Designing a minibinder for a MoaD/ThiS family protein

The target was a MoaD/ThiS family protein from a Gammaproteobacteria bacterium.

Target sequence: MAVVILQSDFARRHTGGQTTLEVNASDYGSLLAVLDRRYPGLAVSLGVGMAVAIDGEIFPTPLLQAVGPDSEVHFLPVIGGG

Starting binder sequence: SSEERREAKKAKVKKAAKEFFEIILENVKNDEEKRERVERAYETFLERLGEAESEEEAERIGEEFYIEALSIAAQ

Here is the predicted structure of the unmutated complex.
């Protein structure tokens, strides 16, 4: 199971305060689908103003990225102009 | 060959974009105007992807669709 890590403010607004979610997925698209099914609208909320780190590497647009069964996926707010 | 890598990348981008498109379409299913805009963006994406001449161009086209679809849904 991949582990999704969310900022606490985001989690309070969107996942009932759960900052750590376990997800069975093999790529970013499948991961988003699972999350959005659990929390309708989450895929859009996660896509606005967020950078994605997969196993410590940051992807501005993670569309093509694989996710492993032990991956850590962090959604991090983008701060500033770049 | 470089042509084989390009076509493999296009297939990968197409698959990932389709999965993402379906997620976004579900998110906007009750908003006819947003649904039509997302569908149009996906059609444009498919046309551009078919014309892509490199792996890098194919990736950029997929990324542009990802950003555009999110922008429409979040409005």
């Amino acid at each position: 199971m991949a582990v999704v890590i969310l900022q606490s403010d985001f989690a309070r607004r969107h996942t009932g305060g759960q900052t750590t979610l376990e997800v069975n997925a093999s790529d970013y698209g499948s991961l988003l689908a699972v999350l959005d099914r659990r929390y309708p609208g989450l895929a859009v909320s996660l896509g606005v103003g967020m950078a994605v780190a997969i196993d410590g590497e940051i992807f501005p647009t993670p569309l093509l990225q694989a996710v492993g069964p032990d991956s850590e996926v962090h959604f991090l707010p983008v701060i500033g102009g770049g | 060959s470089s042509e084989e890598r390009r076509e493999a990348k296009k297939a990968k981008v197409k698959k990932a974009a389709k999965e993402f498109f379906e997620i976004i379409l579900e998110n906007v299913k009750n908003d006819e105007e947003k649904r039509e805009r997302v569908e149009r963006a996906y059609e444009t994406f498919l046309e551009r992807l078919g014309e892509a001449e490199s792996e890098e161009e194919a990736e950029r086209i997929g990324e542009e669709f990802y950003i555009e679809a999110l922008s429409i849904a979040a409005q």

Every structure and outcome here came from computed predictions, and none was measured.

Swapped into the starting design, A17->Y + N27->L + Y66->P was predicted to impair binding severely. The binder's Y66 had hydrogen-bonded to target Y28 and lain against T61, P62 and L63, while its N27 had hydrogen-bonded to target D36. The variant could not be placed reliably on the target. Proline probably disrupted the third helix, though any of the changes may have contributed.

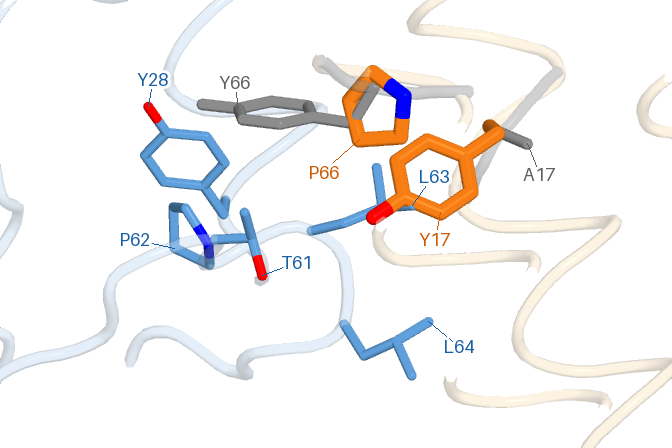
Y66->P and A17->Y are laid onto the earlier pose near target Y28, T61 and L63, with old side chains gray, new ones orange and target residues blue. In every panel, a dashed line is a polar contact in that particular model; the text goes by what most predictions agree on, which may be fewer bonds.

Next to the starting design, the I24->V + E63->A + L70->Y variant was predicted to bind far worse. Alanine could not keep the hydrogen bond from binder E63 to target T61, and tyrosine may have been too bulky where L70 had met target G47. With no dependable model of the complex, both explanations remained guesses.

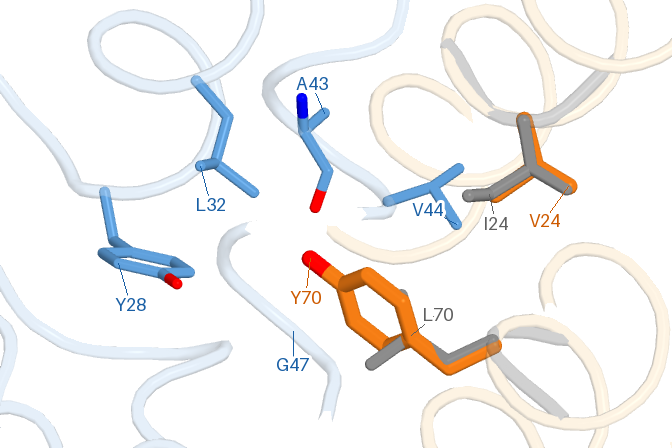
L70->Y and I24->V are laid onto the earlier pose beside target L32, V44 and G47.

Given K12->W + E59->W + E63->S, the model expected greatly diminished binding. The binder's K12 had grazed target L64, and its E59 had rested against the same leucine. Two tryptophans may have crowded that loop, but no convincing arrangement emerged to show it.

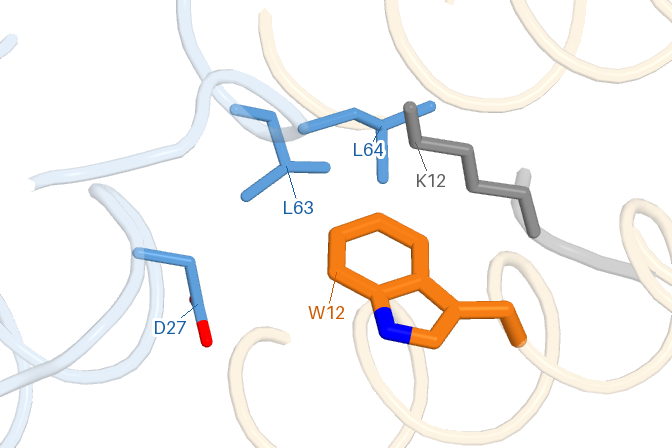
K12->W is shown with target D27, L63 and L64.

Carrying K12->Y alone, the modelled complex appeared about as stable as the starting one. The tyrosine leaned on target L64 and hydrogen-bonded to its backbone, while binder E63 lost its hydrogen bond to target T61. Gain and loss may have cancelled, and the change was not kept.

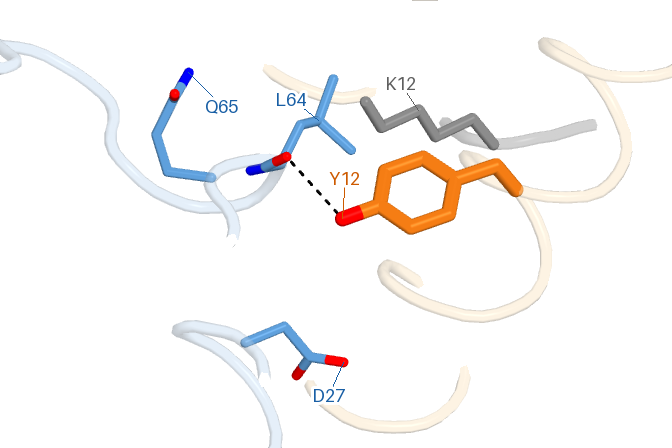
K12->Y is shown with target D27, L64 and Q65.

With I23->V + L25->M + Y66->M, the binder was predicted to bind less readily. The shorter V23 no longer reached target L32, and M66 gave up the hydrogen bond to target Y28 and the contact with P62. Binder position 25 had no lasting contact either way. Elsewhere, binder F20 came away from target L32 and L63, and new contacts with target A33 and V48 apparently did not compensate.

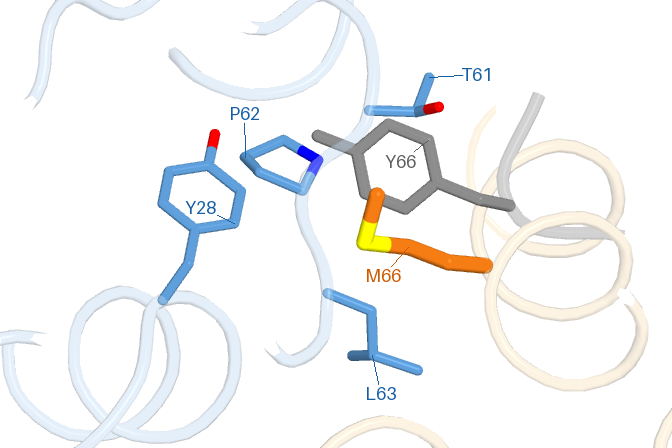
Y66->M is shown with target Y28, T61, P62 and L63.

Introduced into the starting design, E19->H + I23->V + L70->H sharply impaired predicted binding. H19 removed a negative charge near target D27 but only brushed S30. V23 again fell short of target L32, and H70 set a polar ring against target G47. Poorer hydrophobic packing may have outweighed both the charge relief and a new hydrogen bond from binder N27 to the backbone of target G41.

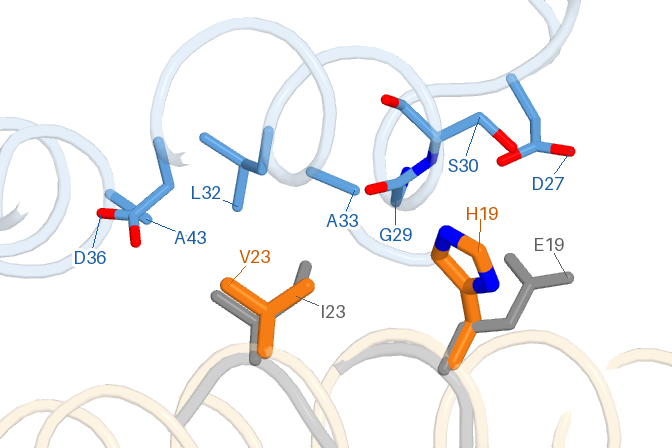
I23->V and E19->H are shown with target D27, S30, L32, A33 and D36.

Compared with the starting design, the L70->R variant was computed to bind far worse. Arginine stayed against target G47 and even hydrogen-bonded to its backbone, while binder Y66 lost touch with target T61. Together with the tyrosine and histidine variants, this suggested that the spot suits a moderately sized aliphatic side chain more than a larger or more polar one.

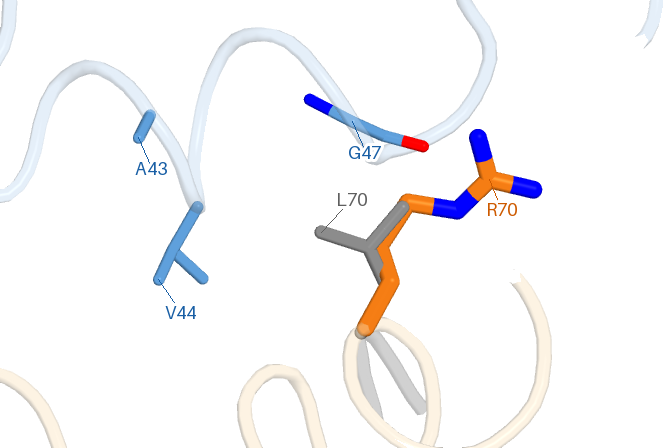
L70->R is shown with target A43, V44 and G47.

Given F20->I, the model expected improved binding, and this became the best design so far. Phenylalanine had pressed against target L32 and L63, whereas isoleucine only skimmed those residues and G29. Lighter contact did not itself explain the gain, though a smaller hydrophobic side chain may have let the first helix sit more comfortably.

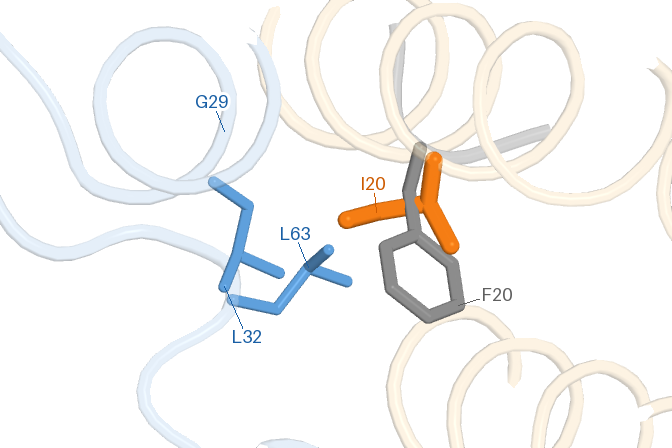
F20->I is shown with target G29, L32 and L63.

Carrying E19->R + S71->Q, the modelled complex appeared more stable than the best design so far, and both changes were kept. Binder E19 had sat near the likewise negative target D27. Arginine removed that repulsion, stayed against target G29 and added a hydrogen bond to S30. Q71 made only glancing contact with target V48, but the two changes were not tested separately.

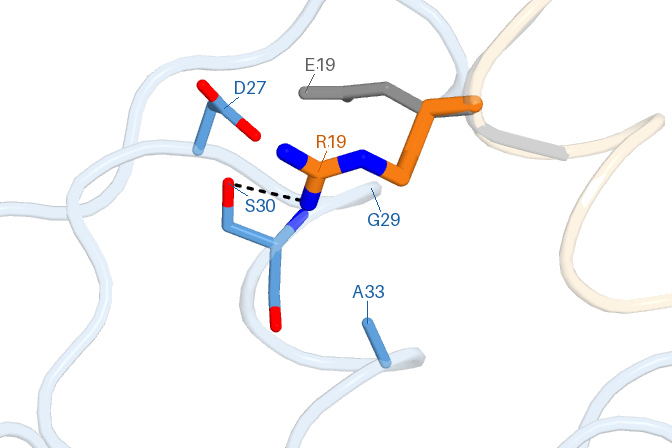
E19->R is shown with target D27, G29, S30 and A33.

With A16->V added, the binder was predicted to bind much less readily. Alanine had rested on target L63, and valine reached L64 as well, so the contacts offered no clear reason for the drop. The branched side chain may have been hard to accommodate among this design's other residues.

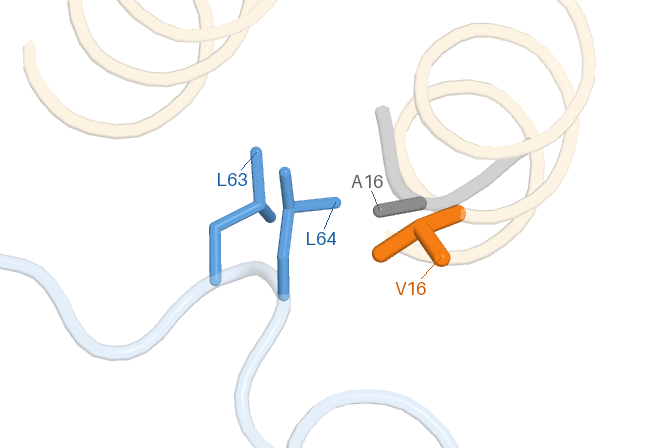
A16->V is shown with target L63 and L64.

Swapped into the best design so far, S2->L + I67->E left predicted binding about the same and was not kept. Binder position 2 made no regular contact with the target. At position 67, a hydrogen bond to target T61 replaced packing against it, plausibly an even trade because threonine offers both a hydroxyl and a methyl group.

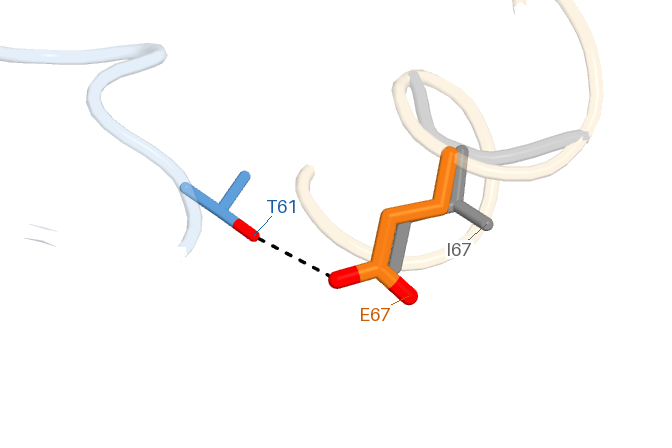
I67->E is shown with target T61.

Next to the best design so far, the E32->P variant was expected to bind about equally well. Neither side chain at this position in the binder's second helix engaged the target, which may be why even proline was tolerated. E32 stayed.

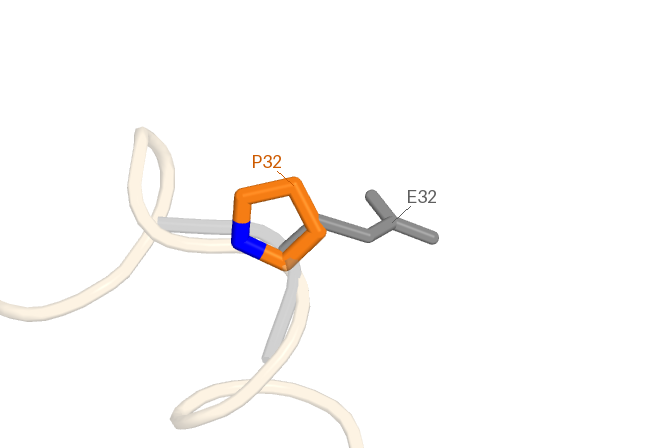
E32->P is shown with no target residue near enough to draw.

Given A16->V + R19->E + I24->M, the model expected improved binding, and all three changes were carried forward. V16 now touched target G29 as well as L63 and L64. The restored E19 lay against target A33 and formed a salt bridge with R37, while M24, like the isoleucine before it, only grazed target V44. Binder K12 left target L64 for a salt bridge with D27, and binder I20 settled against target G29. In exchange, binder I23 lost target L32, and binder Y66 lost its hydrogen bond to target Y28.

The same valine had been very costly alone, and this glutamate had earlier sat near a like charge. The binder seems to have shifted into a position that suited both, so the gain could be credited only to the combination.

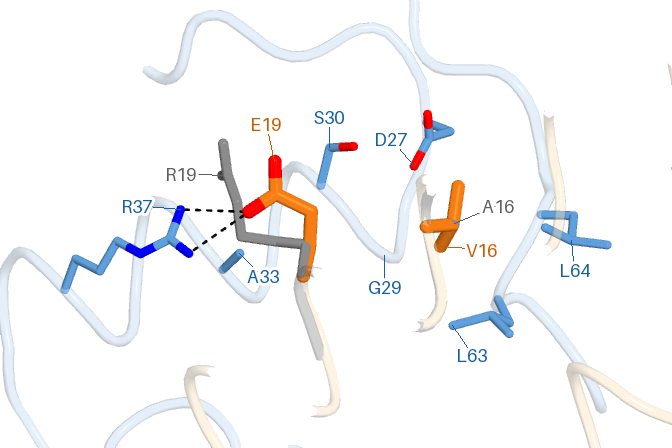
A16->V and R19->E are shown with the old binder laid onto the new pose, near target G29, A33, R37, L63 and L64.

Carrying A74->Y, the modelled complex appeared less stable than the best design so far. Alanine had scarcely reached target V44 and V48, while tyrosine lay against both, and binder M24 and L70 gained contacts on the same patch. The added packing left the decline unexplained.

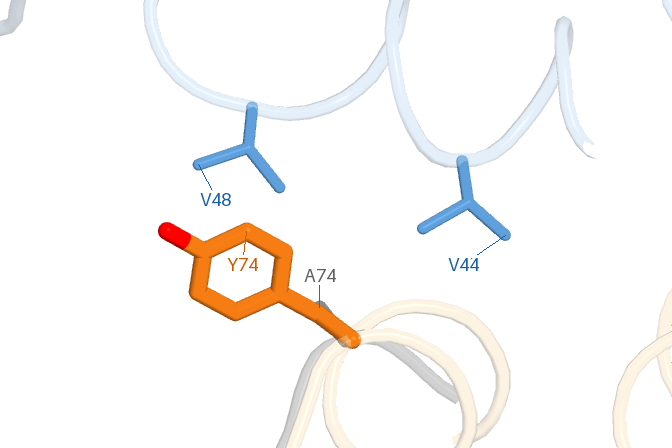
A74->Y is shown with target V44 and V48.

With E22->R, the binder was predicted to bind less readily. E22 had formed a salt bridge with target R37, and arginine found no lasting partner. Binder I23 also lost contact with R37, as did binder I20 with target G29. Replacing a complementary charge with a like one was the probable cause.

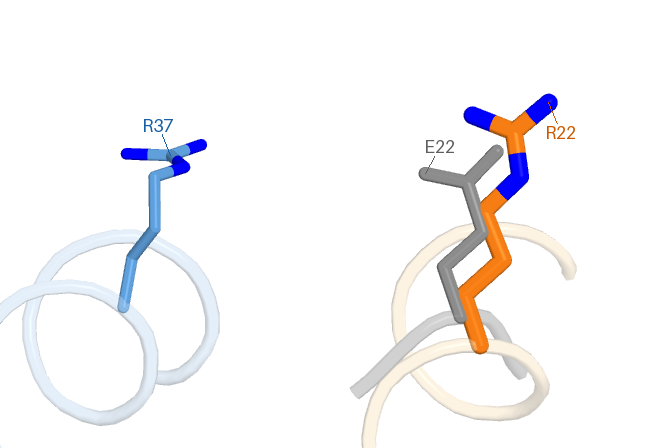
E22->R is shown with target R37.

Introduced into the best design so far, I23->Q + N27->R + E59->M was predicted to impair binding severely. Binder I23 had fitted against target A33, D36 and R37, binder N27 had hydrogen-bonded to D36, and binder E59 had rested on target L64. No trustworthy complex emerged, so the blame could not be divided, although a polar residue at 23 and a long one at 27 may have spoiled the fit against the target helix.

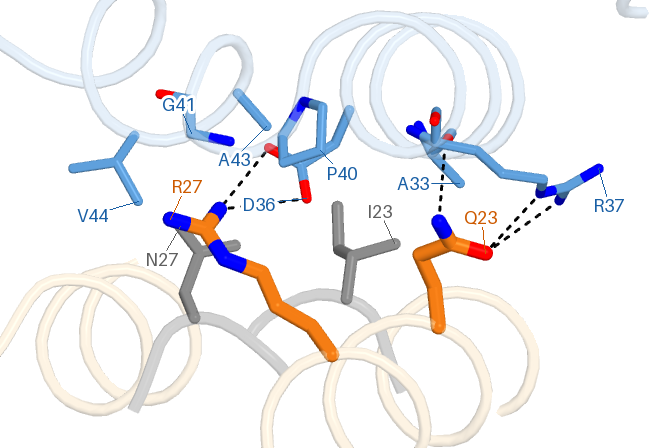
I23->Q and N27->R are shown with target A33, D36, R37 and V44.

The best design overall carried A16->V + F20->I + I24->M + S71->Q, with position 19 back at its original glutamate. It was predicted to bind far better than the start, and its interface was modelled with confidence.

Final binder sequence: SSEERREAKKAKVKKVAKEIFEIMLENVKNDEEKRERVERAYETFLERLGEAESEEEAERIGEEFYIEALQIAAQ

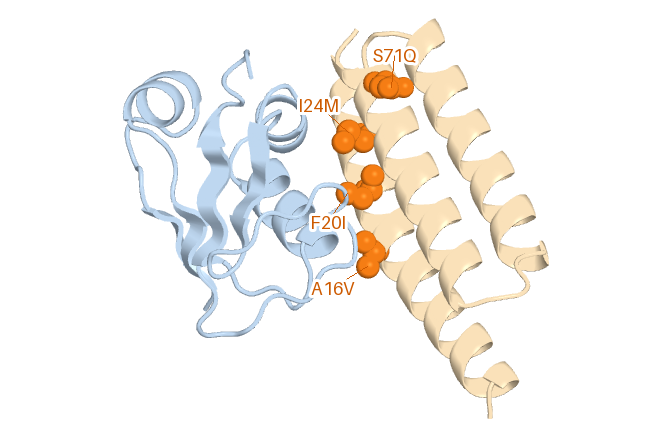
The whole final complex is shown with the target pale blue, the binder pale orange and the side chains that differ from the start as orange spheres.

For this target, the predictions favored modest hydrophobic side chains along the binder's first helix: V13, V16 and I20 around target G29, L63 and L64, and I23 against target A33, D36 and R37. Isoleucine beat phenylalanine at 20, while valine at 16 succeeded only alongside E19 and M24. Around that core they favored matched polar partners, with binder K12 facing target D27, binder E19 and E22 facing target R37, and binder N27 hydrogen-bonding to target D36. On the third helix, the favored design kept aromatic Y66 on target L32 and L63, aliphatic L70 on target V44 and G47, and E59 and E63 against target L64 and T61, respectively.

The predictions disfavored arginine at binder positions 22 and 70 and tyrosine at 74. Variants that replaced I23, N27, E59, E63 or Y66 also fared poorly, though always with other changes present. Extra contact was an unreliable guide, and the predictions more often favored side chains whose size and charge suited their surroundings.